Tuning a minibinder against a 3-keto-disaccharide hydrolase domain

The target is a protein containing a 3-keto-disaccharide hydrolase domain, and the sequence shown may be only one domain of it. Its site consists of strands and adjoining loops, which present backbone edges, nonpolar patches and charged side chains.

Target sequence: MTVTAGGGDIVSREQFNDFLLHLEFMTPDMPDATGQAKGNSGVFPQGRYEIQVLDSYGIDVPGMGDCGAIYNQFASLVNACKPPLEWQTYDAIFRAARVGESGEIEENARVTVLQNGIVIQNNVQMLGATGGATDEGAAEPGPLRLQDHGNPVKYRNIWLYRFR

Starting binder, 68 residues: MKKITSGGITVESTSIIESEAIKKAASNFKEAVDSEEKEEIQEMLKDVFENPEEGTESLDLVPESELN

All structures and binding effects here, however plausible, are computed predictions rather than measurements. Each round applies substitutions to the working design, meaning the best binder so far. Substituted residues are always the binder's, and their partners are marked as the target's.

1. Against the target, F29→D + P63→A + L67→W is predicted to perform far worse than the starting design, which is retained. Binder F29 originally rests on target L20, I93 and L114, while P63 and L67 lie along target residues 9–11. The variant cannot be placed reliably, so the cost of burying aspartate's charge is only a plausible explanation.

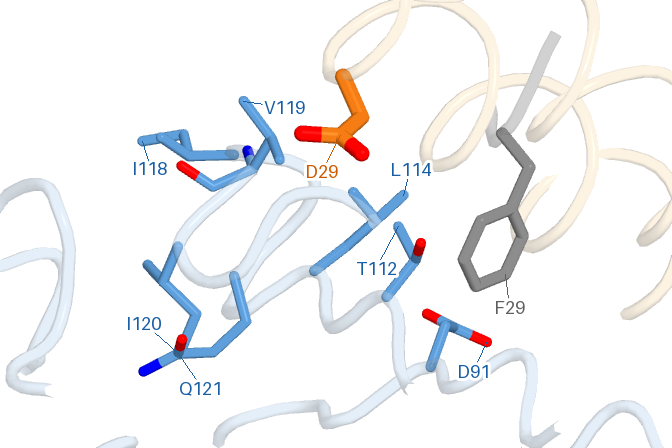
F29→D is overlaid on the earlier pose near target D91, T112 and L114, with the old side chain gray, the new orange and the target blue. Only one of the repeated predictions is pictured each time, with dashes for its possible hydrogen bonds; the text goes by what most predictions agree on, which may be fewer bonds.

2. With I17→V + I22→P in place, the binder is predicted to hold more tightly, and this becomes the working design. Both positions still touch target W159, now joined by binder A21. Proline early in the first helix may help seat this segment against the indole ring, though neither substitution is tested alone.

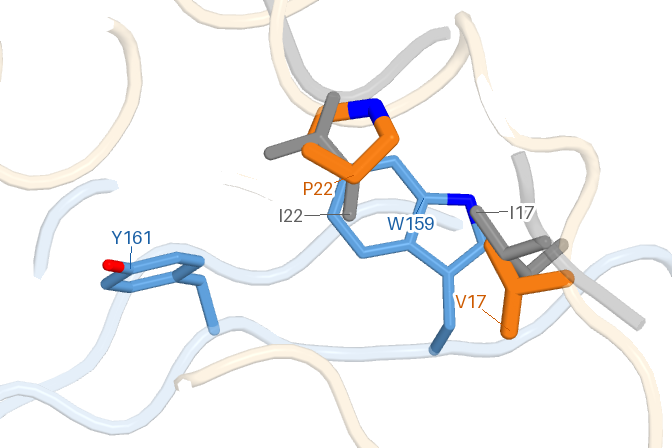
I22→P and I17→V appear beside target W159 and Y161.

3. I read T5→K + M44→L + D47→E as a predicted gain for binding, and all three carry forward. Position 5 stays off the interface, and L44 keeps target F163 while leaving D18 and R95. The longer E47 adds packing against target Y161 and R164 and a hydrogen bond to the latter's backbone, so its reach may contribute.

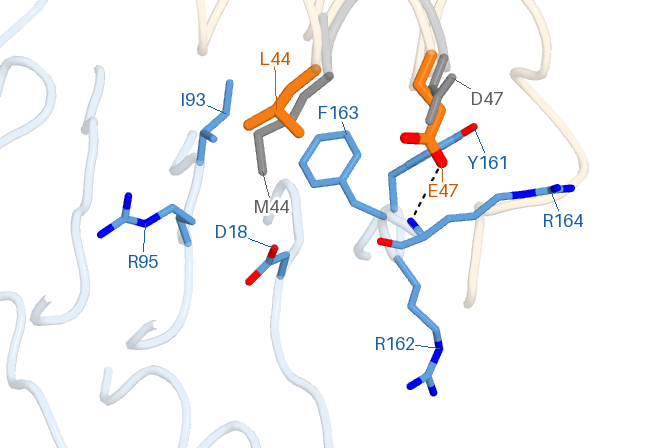
D47→E and M44→L appear with target R95, Y161, F163 and R164.

4. The short version for A25→V + K38→A + L61→Y: predicted worse binding, so the working design stands. V25 adds target L20 and D91, A38 loses a faint touch on target N123, and Y61 gives up target S12. The bulkier valine or tyrosine may fit poorly.

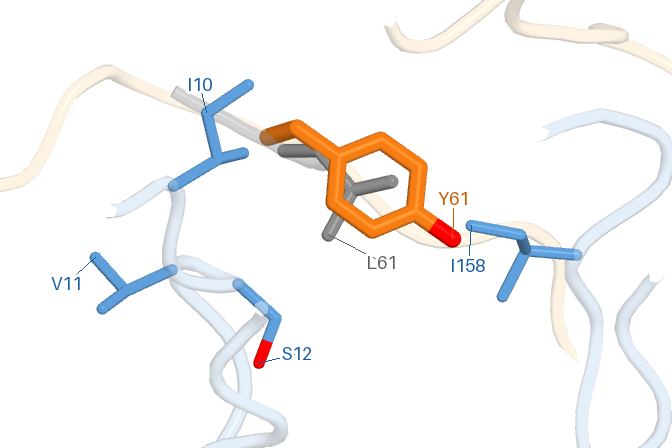
L61→Y is shown with target I10, S12 and I158.

5. The A25→Y + A32→Y + V62→W variant fares far worse in prediction and is dropped. Y25 reaches target H22, Y32 trades target L114 for T112, V119 and N122, and W62 adds nothing. Binder V17 loses target W159, suggesting that large rings in place of alanines disturb the seating of the first helix.

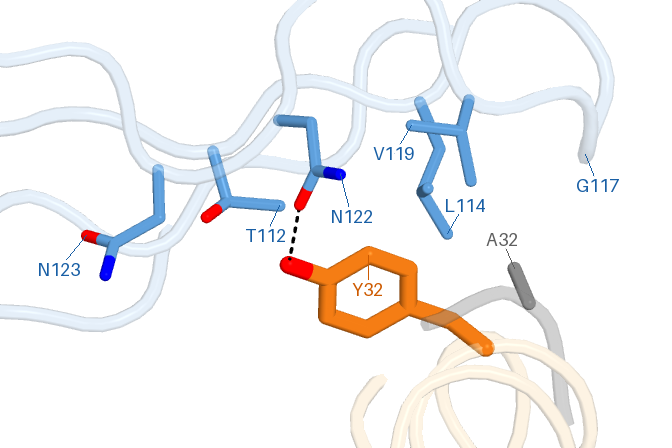
A32→Y is shown with target T112, L114, V119 and N122.

6. Once T56→I + E64→A is introduced, the binder is expected to bind about as before, so nothing carries forward. Position 56 only grazes the target either way. A64 removes a negative charge near target D9 and keeps the backbone hydrogen bond to it, which needs no particular side chain.

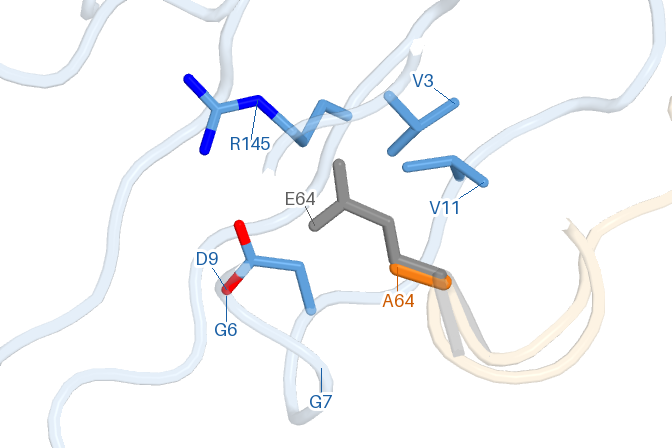
E64→A appears near target D9, V11 and R145.

7. As I see it, F29→E + D60→N is a large predicted loss, and it is discarded. N60 lacks the charge that paired D60 with target R13, and E29 offers a carboxylate to a mostly nonpolar patch. Either could hurt, but there is no trustworthy bound structure to inspect.

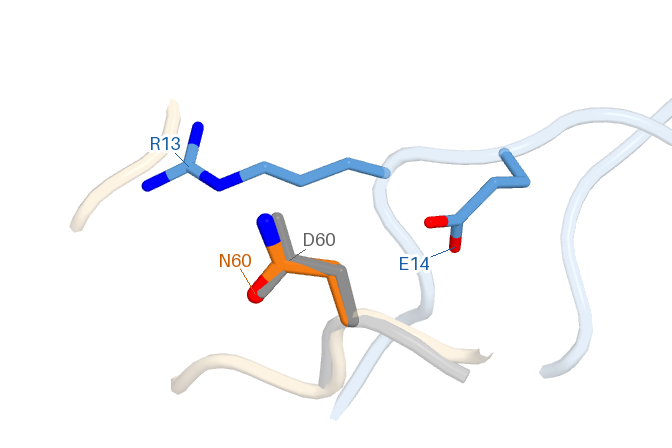
D60→N is drawn with target R13 and E14.

8. In brief, T10→L + V62→W is expected to weaken binding and is left behind. Both positions keep their backbone pairing, L10 with target V153 and Y155, W62 with target V11, and L10 even adds target K154. The contacts do not explain the loss, although both substitutions remove β-branched residues, which generally favor strands.

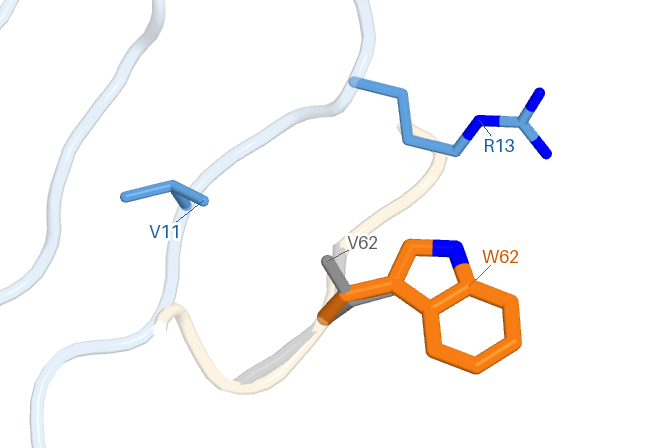
V62→W is drawn with target V11 and R13.

9. Against the target, S6→E + V17→E + F29→L is predicted to do far worse than the working design, which stays. E6 loses target G8 and I10, and E17 loses target W159. L29 retains target L20, I93 and L114 but no longer covers D91, A92 or T112. All three shed contacts, so the blame may be shared.

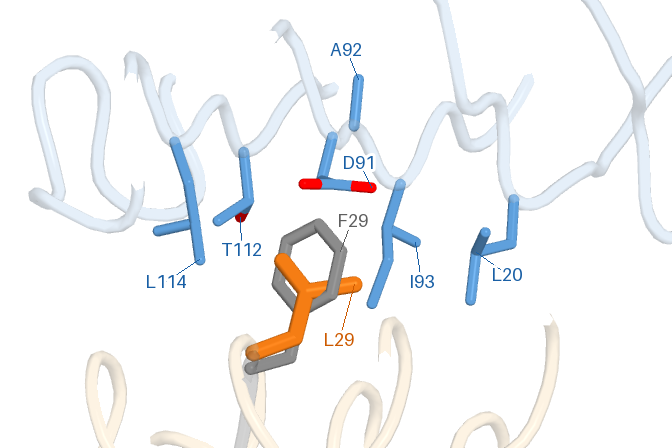
F29→L appears among target L20, D91, A92, I93, T112 and L114.

10. With F29→Y + V62→W, the modelled binder holds far more loosely, and the pair is rejected. W62 keeps valine's contacts, while Y29 loses target L20, D91 and A92. The patch may not accommodate an added hydroxyl, though V62→W could share the cost.

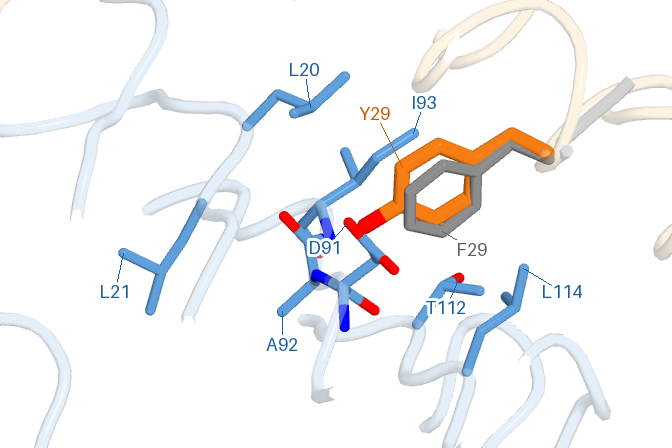
F29→Y is shown with target L20, D91, A92 and I93.

11. To my eye, V17→I + S58→F + E64→L is a large computed loss, so it is not kept. I17 still meets target W159, F58 only brushes target E14, and L64 adds target A5. Binder I41 loses target N123, but these small changes hardly explain the drop.

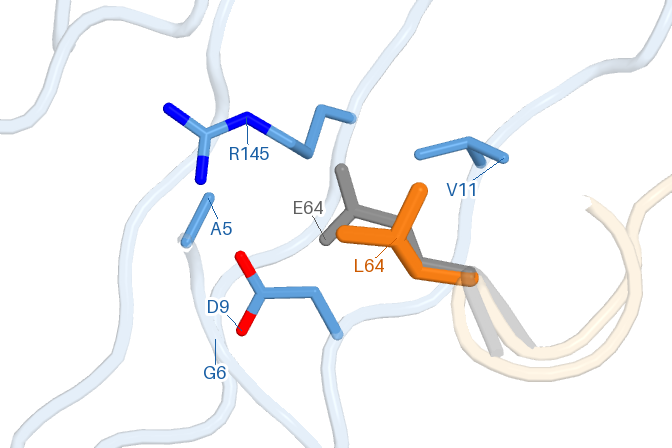
E64→L appears near target A5, D9 and V11.

12. The short version for I4→L + L44→A + E64→A: much weaker predicted binding, and the working design stands. L4 and A64 keep their partners, but A44 no longer reaches target F163. The binder shifts, and its A21, P22 and A25 all leave target W159. Since E64→A is tolerated in round 6, the shortened side chain at 44 is a reasonable suspect.

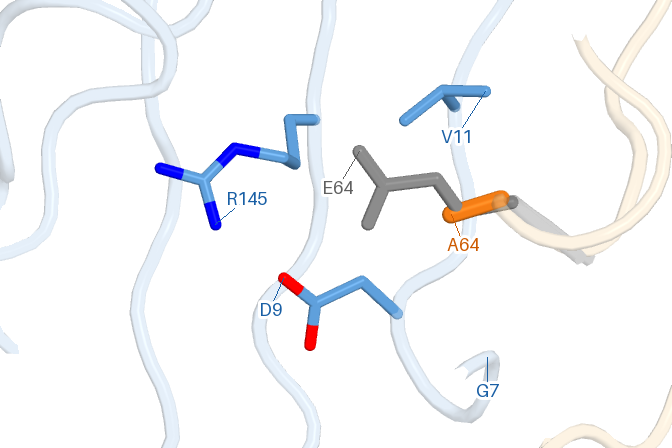
E64→A is drawn with target G7, D9, V11 and R145.

13. The K38→F + L59→F + P63→R variant performs worse in prediction and is set aside. F38 settles against target N122 and N123, F59 spreads onto target S12, E14, I158 and W159, and R63 remains marginal. Binder E47 loses its hydrogen bond to target R164, so new packing may come at the expense of fit elsewhere.

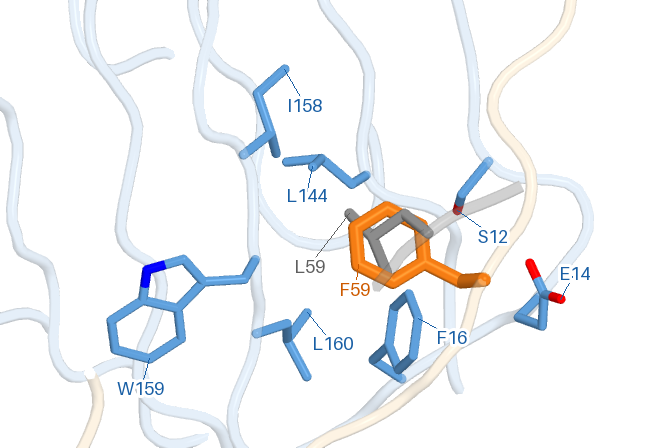
L59→F appears among target S12, F16, L144, I158 and L160.

14. Once I9→T + L45→E + N51→T is made, predicted binding is far looser, and the set is dropped. T9 trades target L146 and D148 for Y155 and a hydrogen bond to Q147, while E45 loses target I93. T51 adds a hydrogen bond to target Y161. The new polar bonds apparently cannot repay the lost hydrophobic packing.

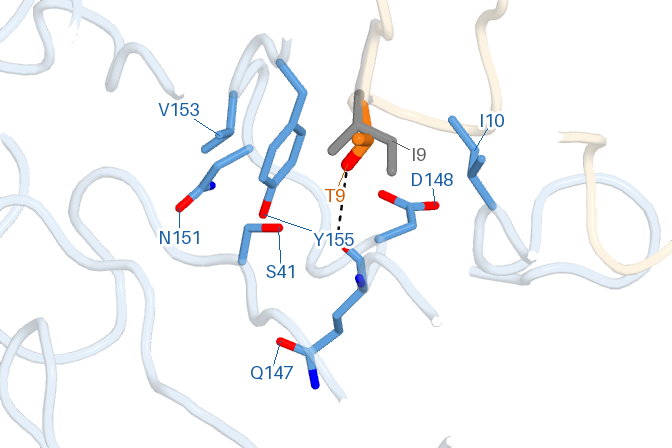
I9→T is shown with target I10, Q147, D148 and Y155.

15. I count S13→Q + T56→I as a predicted gain, and it becomes the working design. Where serine has no lasting contact, Q13 hydrogen-bonds to the backbone of target N157 and I158 and lies against the latter. Binder E12 also pairs with target N157. I56 remains peripheral and brings no evident gain in round 6, which points toward glutamine.

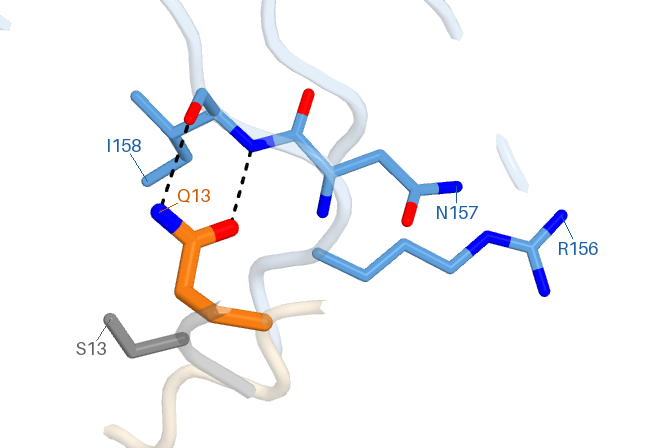
S13→Q appears beside target R156, N157 and I158.

16. In short, E37→T + E40→A + I41→L is predicted to improve binding, and all three carry forward. T37 keeps a hydrogen bond to target N122 and adds packing there, while L41 holds target I93 and exchanges N123 for T112. A40 gives up a salt bridge to target R95. A closer fit of the second helix may outweigh that loss.

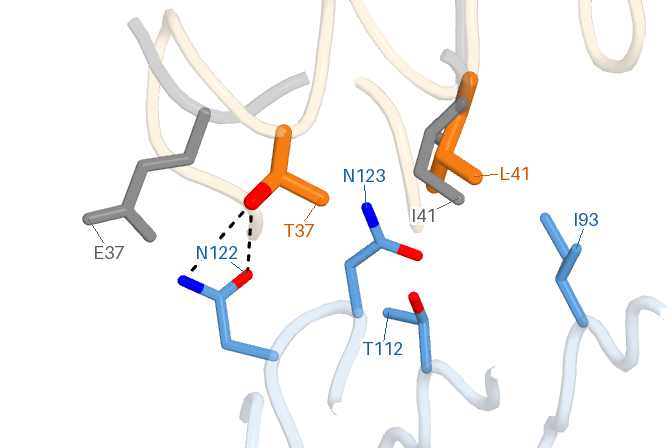
I41→L and E37→T appear with target I93, T112, N122 and N123.

17. Against the target, N51→Y + E57→V is predicted to perform on par with the working design, which stays. Y51 keeps its backbone bond to target Y161. V57 loses the salt bridge to target R162 but still pairs with target L160 and adds E14, so that charge pair seems dispensable.

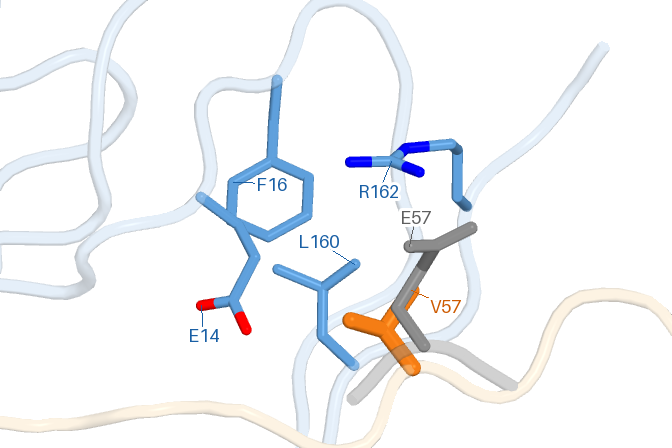
E57→V is drawn with target E14, F16, L160 and R162.

18. With S6→A + A21→E + E64→A, expected binding is about the same, and the working design is unchanged. A6 loses a hydrogen bond to target G8, and A64 loses both a salt bridge to target R145 and repulsion from target D9. Both keep their packing, as does E21 on target W159, which may explain the tolerance.

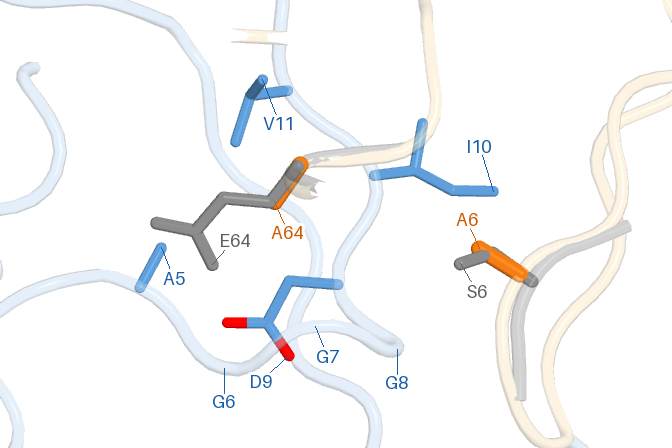
E64→A and S6→A appear near target G8, D9, I10 and V11.

19. The way I see it, S6→A + E57→V is a non-event for predicted binding, and it is not taken up. The hydrogen bond to target G8 and salt bridge to target R162 disappear together, while packing and backbone pairing persist and apparently suffice.

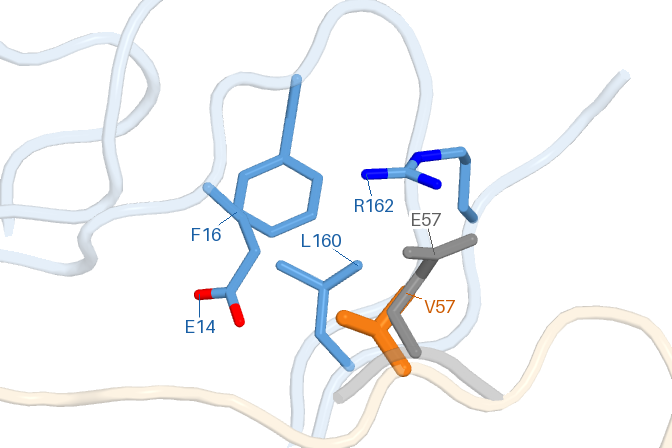
E57→V is shown beside target F16, L160 and R162.

The best design overall comes from round 16 and is predicted to bind far better than the start. It carries T5→K + S13→Q + I17→V + I22→P + E37→T + E40→A + I41→L + M44→L + D47→E + T56→I.

Final binder: MKKIKSGGITVEQTSIVESEAPKKAASNFKEAVDSETKEALQELLKEVFENPEEGIESLDLVPESELN

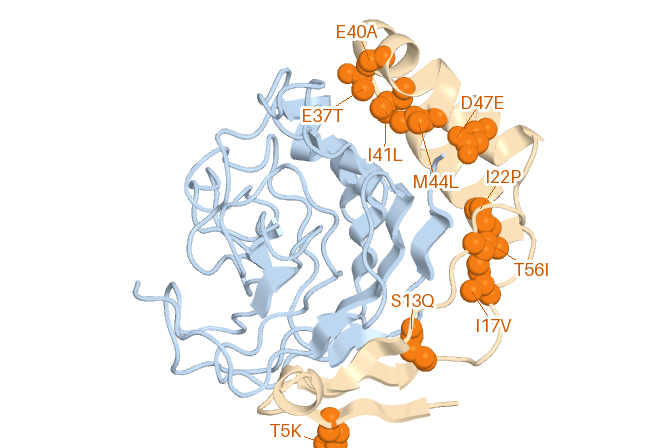
The final complex shows the target in pale blue and the binder in pale orange, with side chains changed from the start as orange spheres.

The predictions favor a binder that pairs its backbone with the target's strands, through binder positions 10, 12, 57, 60 and 62, and covers the nonpolar patches with well-sized side chains. They favor binder F29 over target L20, I93 and L114, since every variant replacing it fares far worse. They also favor compact V17, P22 and A25 against target W159, and aliphatic residues at binder positions 9, 41, 44 and 45. Polar side chains suit binder Q13 and E47, which reach target backbone, and T37, which meets target N122, while the polar groups at binder 6, 57 and 64 appear optional.

Because substitutions come in groups, the cautions are inferences. The predictions disfavor new charges at binder 17, 29 and 45, shrinking position 44, and bulky aromatics at 25, 32, 59, 61 and 62, even where they add contacts.